# Nanobody substitutions at the surface of a SnoaL-like protein

The target was a SnoaL-like domain-containing protein from Betaproteobacteria, possibly a single domain of it.

Target sequence: MASSPDSTYARQIGTYLQALERGDVAAICALFAPDAQIHSPFLGWMAPAPFFEKVAAASGQSRITPIDICVSITGARRATGYFVYDWGLKDGSVVTFECVDVFEFDEAGLIERMKIVYDTHPVRDAVGDKYA

Starting nanobody (both chains are numbered sequentially): QVQLVESGGGLVQAGGSLRLSCAASRSDINILYMGWYRQAPGKQRELVADISRGGRTAYADSVKGRFTIARDNAKNTAYLQMNSLKPEDTAVYYCNALILGRFAIDLWGQGTQVTVSS

Structure prediction before any mutation:
Amino acid sequence: MASSPDSTYARQIGTYLQALERGDVAAICALFAPDAQIHSPFLGWMAPAPFFEKVAAASGQSRITPIDICVSITGARRATGYFVYDWGLKDGSVVTFECVDVFEFDEAGLIERMKIVYDTHPVRDAVGDKYA
Amino acid sequence: QVQLVESGGGLVQAGGSLRLSCAASRSDINILYMGWYRQAPGKQRELVADISRGGRTAYADSVKGRFTIARDNAKNTAYLQMNSLKPEDTAVYYCNALILGRFAIDLWGQGTQVTVSS
């Protein structure tokens, strides 16, 4: 096939969320193309392995609740995962994010770019949010 | 536990038609995609057609215009209408479902033989 069907992207995103919940860095990284890049609000662009190793090092027990997976209406090799991430930290506290991850795929169905999008407002409260 | 119940295969002459059905054993689960893959002897399994919960379809180039996939979301059941069958369509056809729950689960049926004689 010239490109993967949309169901392939949905399958990859589902696998990613499952691996992310259990902190399985190797399983996560297996979904990415060799030259892939991840963007997050606090860390900027990074390669997958160092990024997810940082996440795993900061994490205790987490839970992911998938809400939906959306595919591109433009024909682009792009899809999104929409989920709630109850991120357990090493100290036992939990930070909850409503996340939309945007995935771009190569012709083989591997992730070549991922942008992590979430509401920073709760984090601003933790770092001394001011009156608006 | 979710199982896929397949039906509809068989032997047919070239130019004929068959209809495959695949029903999930539970109707209360969110199935993102339902579809069929096929595998002929000595070949890799290939996507034939799939359909999303919202009705978006994809077809292999070799079956476009001849095969039609449809889905009844209330019953979690998919149907593959196969028209103008060719000997090259001979294969085992496997129903597939991608389920979104707490985890994404990729389920496969046991397969249904379709044989198209010349």

All structures were predicted, and the binding outcomes were computed from their interfaces rather than measured.

## The three CDRs and the target's first helix

In the first round, the model suggested that L32V+D106R severely hindered recognition of the target, and the starting design remained the parent sequence. Binder L32, in CDR1, had only grazed target I69, whereas D106, in CDR3, had packed against target R11 and formed a salt bridge with it. The variant could not be placed reliably on the target. Replacing an acid with arginine beside another arginine would turn attraction into repulsion, a plausible cause, although L32V may have contributed.

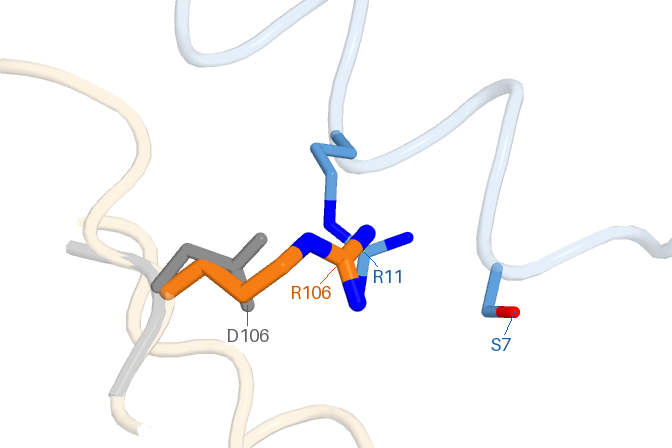
D106R near target S7 and R11, with the variant laid onto the earlier pose; the old side chain is gray, the new one orange and the target's residues blue. Throughout, dashed lines are the polar contacts of just the one model drawn; a bond that most other predictions lack is treated as absent in the text.

Predicted affinity following D50N+F103H turned out essentially unchanged, and neither substitution was kept. In CDR2, N50 preserved the hydrogen bond that D50 had made to target S7, suggesting that this contact needed a polar group more than a charge. In CDR3, H103 touched target Q18 more lightly than F103 had. Meanwhile, the backbone of binder G101 and R102 gained hydrogen bonds to Q18, and binder I105 packed against target T15, with no net benefit.

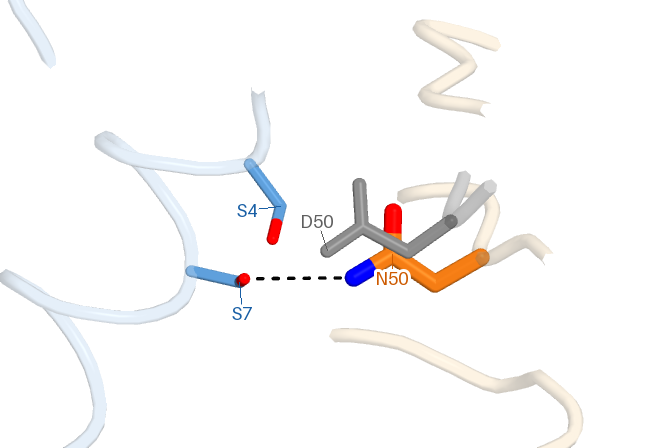
D50N beside target S4 and S7.

In round three, the modelled affinity of the L32Y+Y33R+F103Q variant was far lower than that of the parent sequence, and it was discarded. Binder Y33, in CDR1, had lain against D6, S7 and A10 of the target's first helix, with L32 near target I69 and F103 against target Q18. No dependable binding position emerged for the variant. Exchanging the ring at 33 for a flexible, charged chain could have disrupted the helix contact, but the three effects could not be separated.

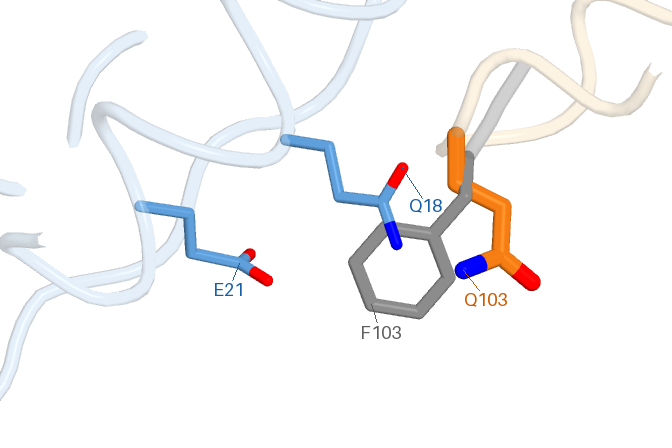
F103Q near target Q18 and E21, with the variant laid onto the earlier pose.

The model suggested that Y33L+L100W also greatly hindered recognition, so the parent sequence stood. Besides removing the same ring, this pair altered CDR3 residue L100, which had packed against P66 and I69 in a target strand. The variant's placement was uncertain. Leucine may have covered the helix less well than tyrosine, or tryptophan may have been too bulky for the strand surface.

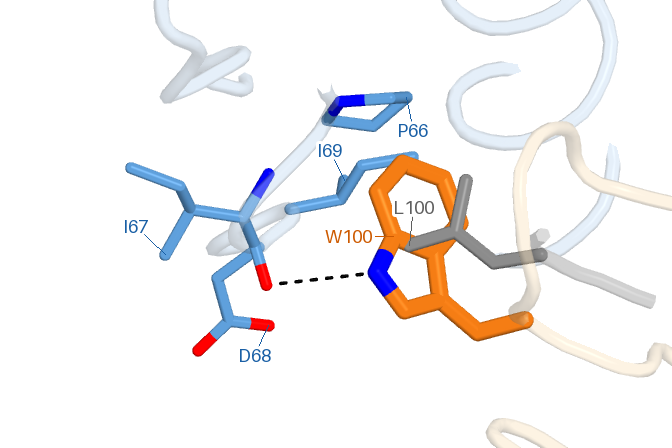
L100W beside target P66, I67, D68 and I69.

Computed affinity following Y33H+G101E+A104T turned out lower, and the set was dropped. In the parent's CDR3, G101 had brushed target P66 and A104 had rested on target G14. All three substitutions introduced polar groups, including a smaller, more polar ring at 33, and losing glycine could also have restricted the loop. Without a trustworthy model of the complex, these explanations remained conjecture.

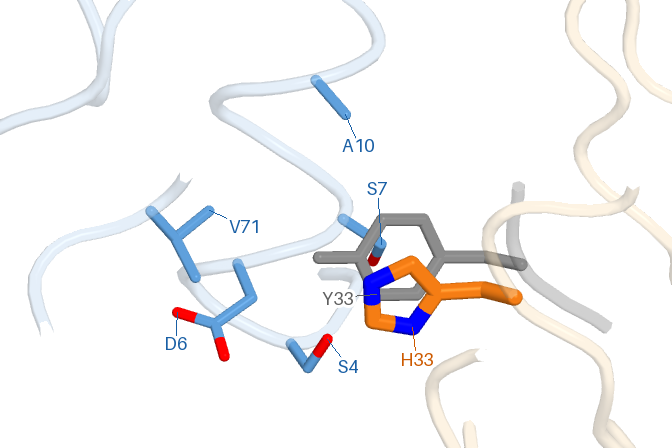
Y33H beside target S4, D6, S7, A10 and V71.

In round six, the D50L+R56V variant appeared to have far lower predicted affinity than the parent sequence and was rejected. These CDR2 positions had supplied polar contacts: D50 bonded to target S7, while R56 formed a salt bridge with target D6 and a hydrogen bond to the backbone of target S72. Neither hydrophobic replacement could make such bonds, and the variant found no convincing position. Unlike asparagine in round two, leucine at 50 would have left the serine hydroxyl without its partner.

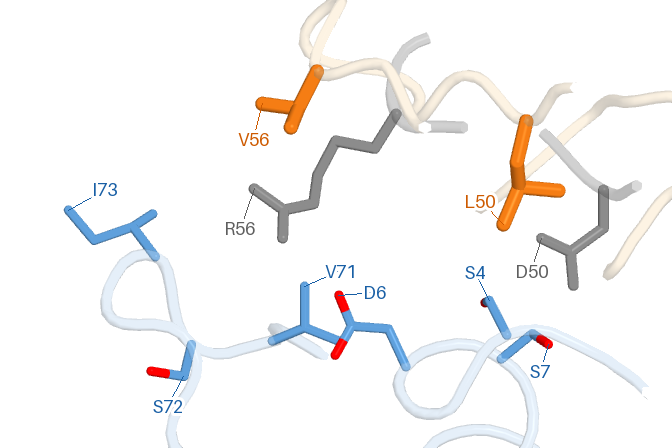
R56V and D50L beside target S4, D6, S7, V71, S72 and I73.

## The helix face and the CDR2 edge

The model suggested that A104V enhanced recognition of the target, and this variant became the parent sequence. Binder V104 packed against target G14, as alanine had. Because glycine has no side chain, it leaves a shallow hollow on a helix, which valine's additional methyl groups probably filled more completely. As a lone substitution, A104V could be credited with the improvement.

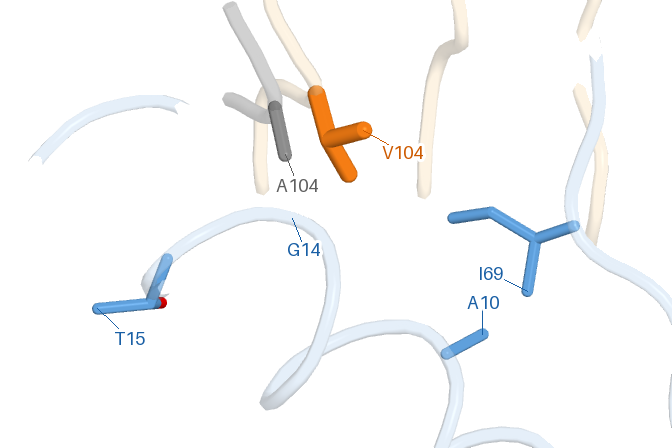
A104V beside target A10, G14, T15 and I69.

Predicted affinity following R56F+F103N turned out about the same, and the pair was not retained. Binder F56 lost the arginine's bonds to target D6 and S72 and made no consistent contact in their place, while N103 only skimmed target Q18. Binder V104, however, gained a backbone hydrogen bond to Q18 and packing against target I69. Either the R56 salt bridge contributed little, or these gains offset its loss.

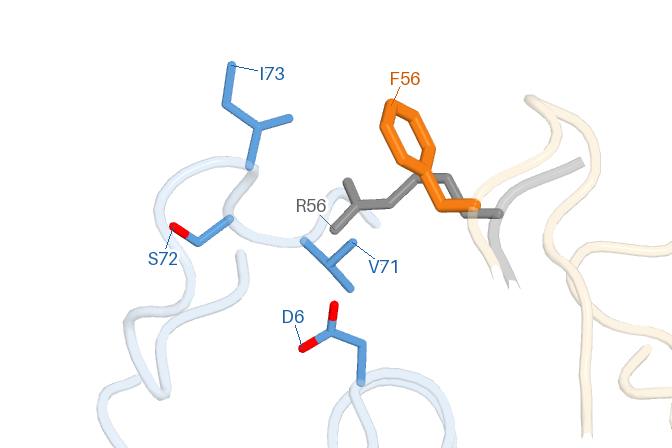
R56F beside target D6, V71, S72 and I73.

In round nine, the computed affinity of the R56W+D106Y variant fell far below that of the parent sequence, which was kept. Binder W56 scarcely reached target D6, and Y106 still packed against target R11 but could not form a salt bridge. The hydrogen bond from binder N96 to R11 also disappeared. Framework residues Y37 and L47 picked up contacts with target S3, and L47 exchanged target P5 for S4. Since losing R56 had been tolerated in the previous round, the loss of both polar partners of R11 was the likelier cause, though tryptophan was not tested alone.

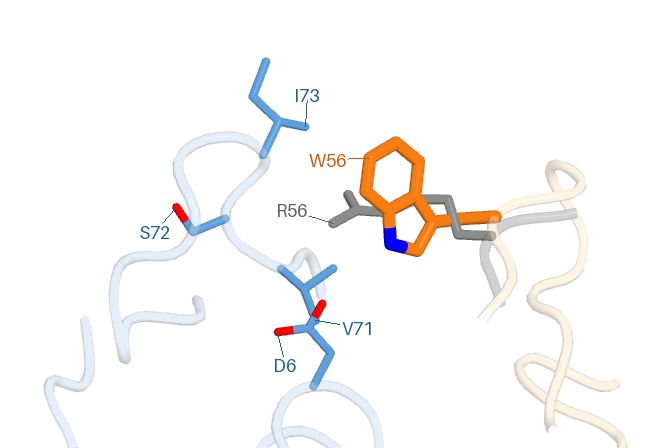
R56W beside target D6, V71, S72 and I73.

The model suggested that R56Q+N96Y hindered recognition, and neither substitution was carried forward. Binder Q56 kept none of the arginine's contacts, and Y96, at the base of CDR3, replaced the hydrogen bond to target R11 with glancing contacts to S7 and R11. The nanobody shifted, bringing its F103 against target L17, E21 and I64 while its R102 stopped packing against target R63. A large ring may have fitted poorly where a short polar side chain had met R11.

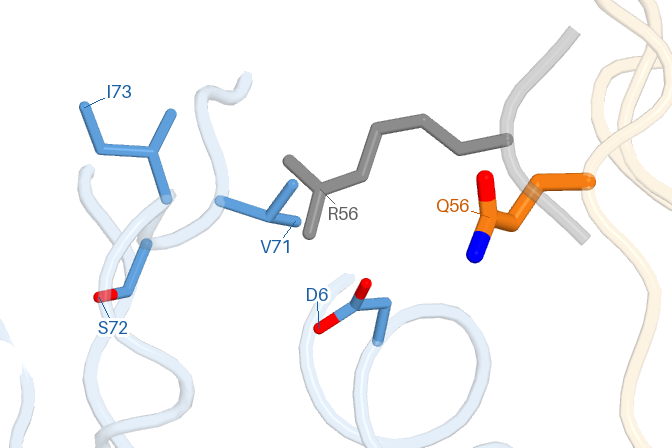
R56Q beside target D6, V71, S72 and I73.

## The surface around target S7 and R11

Predicted affinity following Y33F+R56L turned out much higher, and both substitutions entered the parent sequence. Binder F33 kept the tyrosine's packing against target D6 and S7 and added target V71. L56 gave up the salt bridge and hydrogen bond for light contacts with target D6, V71 and S72. Elsewhere, binder L32 packed against target I69, and framework Y37 packed against target M1 and hydrogen-bonded to S3. Packing was lost between binder L47, L98 and D106 and target P5, A10 and R11, respectively. Removing a hydroxyl and a charge near V71 may have allowed a closer hydrophobic fit, but the gain belonged to the pair.

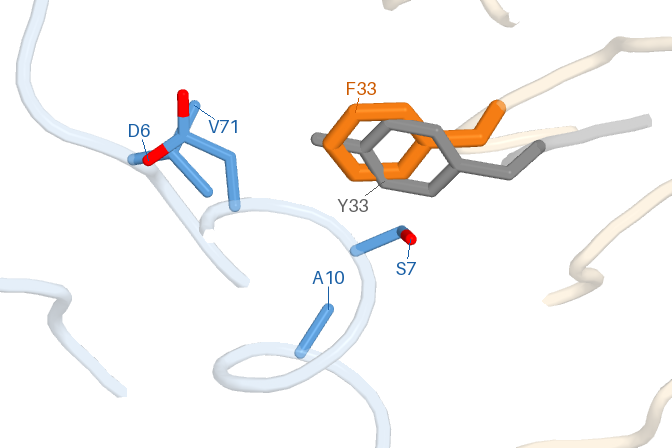
Y33F beside target D6, S7, A10 and V71.

In round twelve, the modelled affinity of the N96D+F103A+I105T variant was higher than that of the parent sequence, which it replaced. Binder D96 converted the hydrogen bond to target R11 into a salt bridge, giving that arginine a second acidic partner alongside binder D106. A103 still packed against target Q18 despite its small size, and position 105 made no lasting contact as either isoleucine or threonine. The new charge pair was the most evident explanation, although it was not isolated.

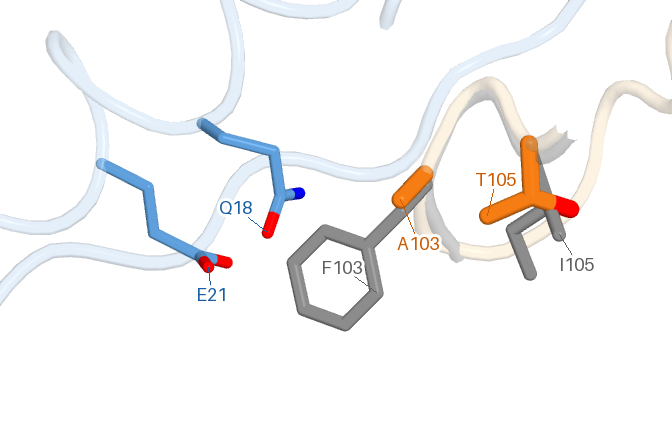
F103A and I105T, with target Q18 and E21.

The model suggested that F33I+L56T+G101L strongly hindered recognition, and the set was discarded. Binder F33 had covered target D6, S7 and V71, with L56 at the margin of that patch and G101 just reaching target P66. The variant could not be positioned with any certainty. Isoleucine may have been a poor replacement for a flat ring, and leucine at 101 may have crowded the CDR3 turn, but no contacts were available to test either idea.

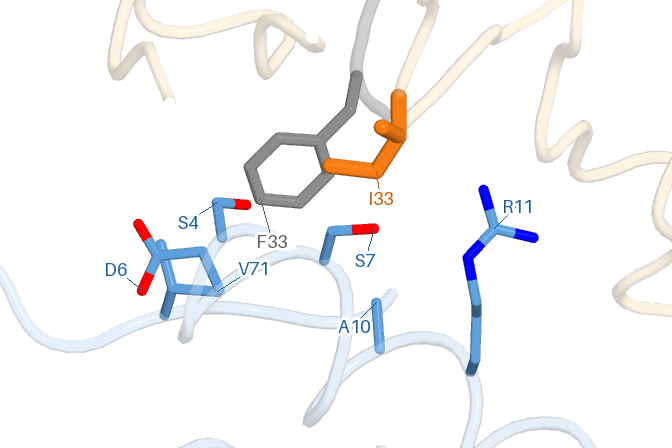
F33I beside target S4, D6, S7, A10, R11 and V71.

Computed affinity following F33M+D96W turned out lower, leaving the parent sequence in place. Binder M33 held on to target D6 and S7 but lost V71, while W96 packed against S7 and gave up the salt bridge to target R11. Binder D50 also lost its hydrogen bond to S7. New packing of binder L98 against S7, and of L100 against target I69, evidently did not compensate. As in round ten, an aromatic residue at 96 accompanied a decline.

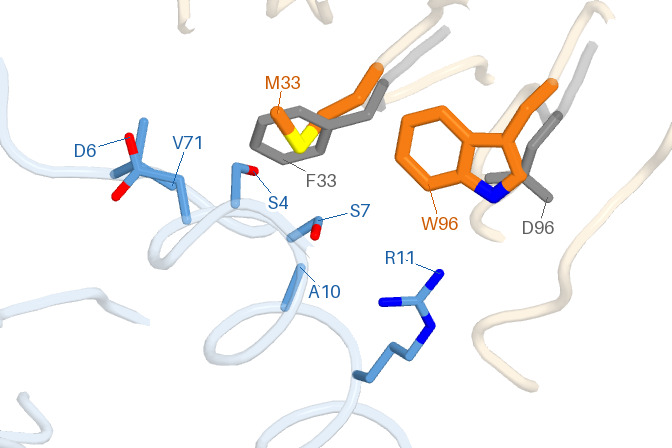
F33M and D96W beside target S4, D6, S7, A10, R11 and V71.

## The CDR3 tip and CDR1

In round fifteen, the N30V+L32M+R102H variant appeared to have lower predicted affinity than the parent sequence and was not adopted. In CDR1, V30 lost the asparagine's faint contacts with target I67 and D68, while M32 packed against target I69 as leucine had. Binder R102 had formed a salt bridge with target E21 and hydrogen bonds to T65 and the I64 backbone, and its own backbone had bonded to Q18. It had also packed against target R63 despite their like charges. H102 retained only a hydrogen bond to E21, and binder L100 lost its packing against target P66 and D68.

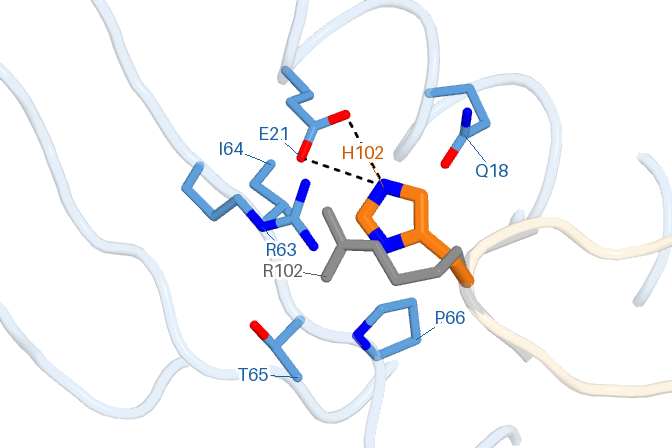
R102H beside target Q18, E21, R63, I64, T65 and P66.

The model suggested that R102H alone did not appreciably affect recognition, and the parent sequence kept its arginine. Binder H102 hydrogen-bonded to target E21 and preserved the backbone bond to Q18, but lost the contacts with R63, I64 and T65. Relief of repulsion from R63 may have balanced those losses. The preceding decline therefore probably involved the CDR1 substitutions, by themselves or in combination with histidine.

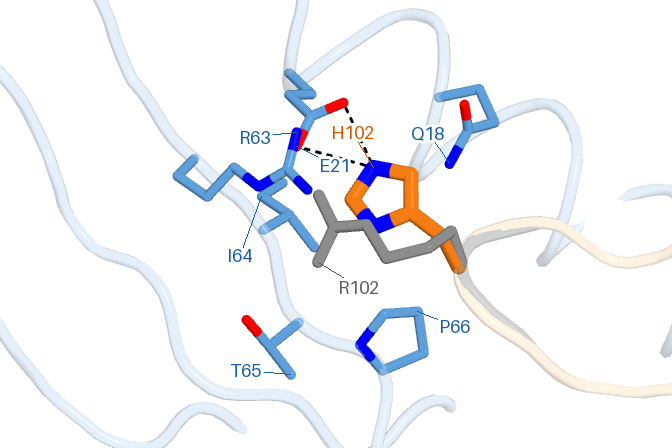
R102H as a single substitution beside target Q18, E21, R63, I64, T65 and P66.

Predicted affinity following F33S turned out far lower, and the substitution was rejected. Where phenylalanine had spanned target D6, S7 and V71, serine made only marginal contact with S7. Binder L98 gained packing against S7, and V104 against target A10 and R11, without making up the deficit. This single substitution gave the most direct evidence that the side chain at 33 supported the interface, probably by bridging the helix and the neighbouring strand.

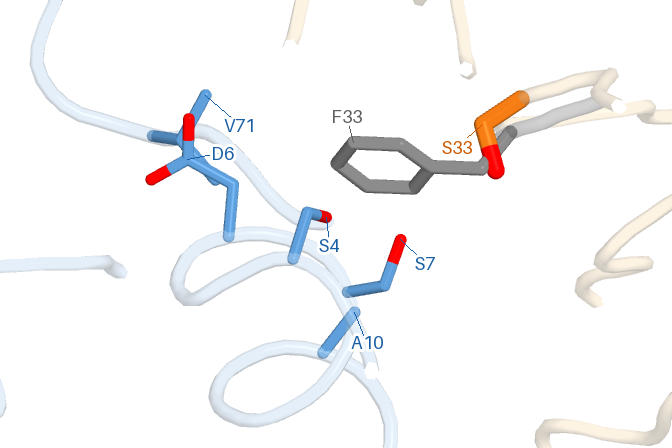
F33S beside target S4, D6, S7, A10 and V71.

In round eighteen, the modelled affinity of the F33Y+D50Q+R102E variant was far lower than that of the parent sequence, which was again retained. The variant had no well-defined position on the target. Y33 restored a hydroxyl to the ring that had packed against target V71, and Q50 lengthened a side chain that had hydrogen-bonded to target S4 and S7. E102 placed an acid where arginine had paired with target E21. Tyrosine had been compatible with the starting complex, making the other two substitutions plausible causes, though neither was isolated.

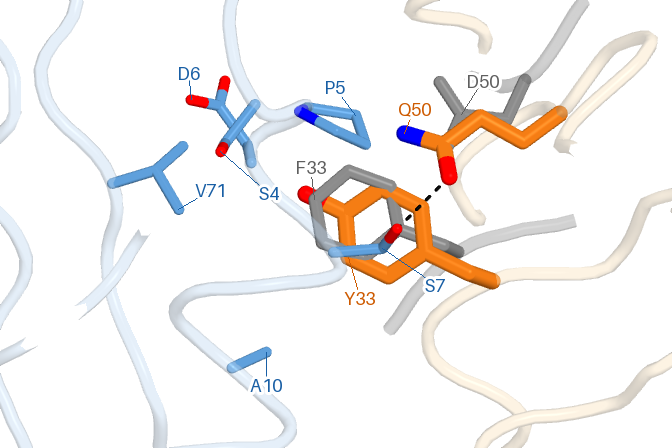
F33Y and D50Q beside target S4, P5, D6, S7, A10 and V71.

## The interface as a whole

The best design came from round twelve and carried Y33F+R56L+N96D+F103A+A104V+I105T. Its interface was modelled with confidence, and its predicted binding was far better than that of the starting nanobody.

Final sequence: QVQLVESGGGLVQAGGSLRLSCAASRSDINILFMGWYRQAPGKQRELVADISRGGLTAYADSVKGRFTIARDNAKNTAYLQMNSLKPEDTAVYYCDALILGRAVTDLWGQGTQVTVSS

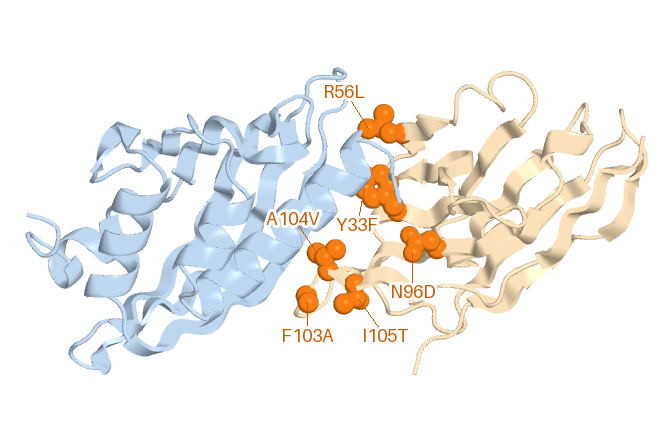
The whole final complex, with the target pale blue, the binder pale orange and the side chains that differ from the start as orange spheres.

The predictions favored a binder that covered the target's first helix and the adjacent strand with compact hydrophobic contacts while satisfying nearby polar groups. Phenylalanine at binder position 33 spanned target D6, S7 and V71, and valine at 104 suited the surface over G14. Acids at 96 and 106 paired with target R11, and a short polar residue at 50, aspartate or asparagine, bonded to S7. Leucines at 32 and 100 lay along the strand, while framework Y37, R45, L47 and W108 met the target's N-terminus.

The predictions were more permissive at binder position 102, where arginine or histidine could engage target E21, and at 103, which did not require a ring. Leucine at 56 was favored together with F33, so the salt bridge to target D6 appeared dispensable. The clearest substitution to avoid was serine at 33. With less certainty, because they were tested only in combinations, the predictions also disfavored other replacements of the six-membered ring at 33, bulky aromatics at 96, loss of the acid at 106, leucine or glutamine at 50, added side chains at 101, and an acid at 102 facing target E21.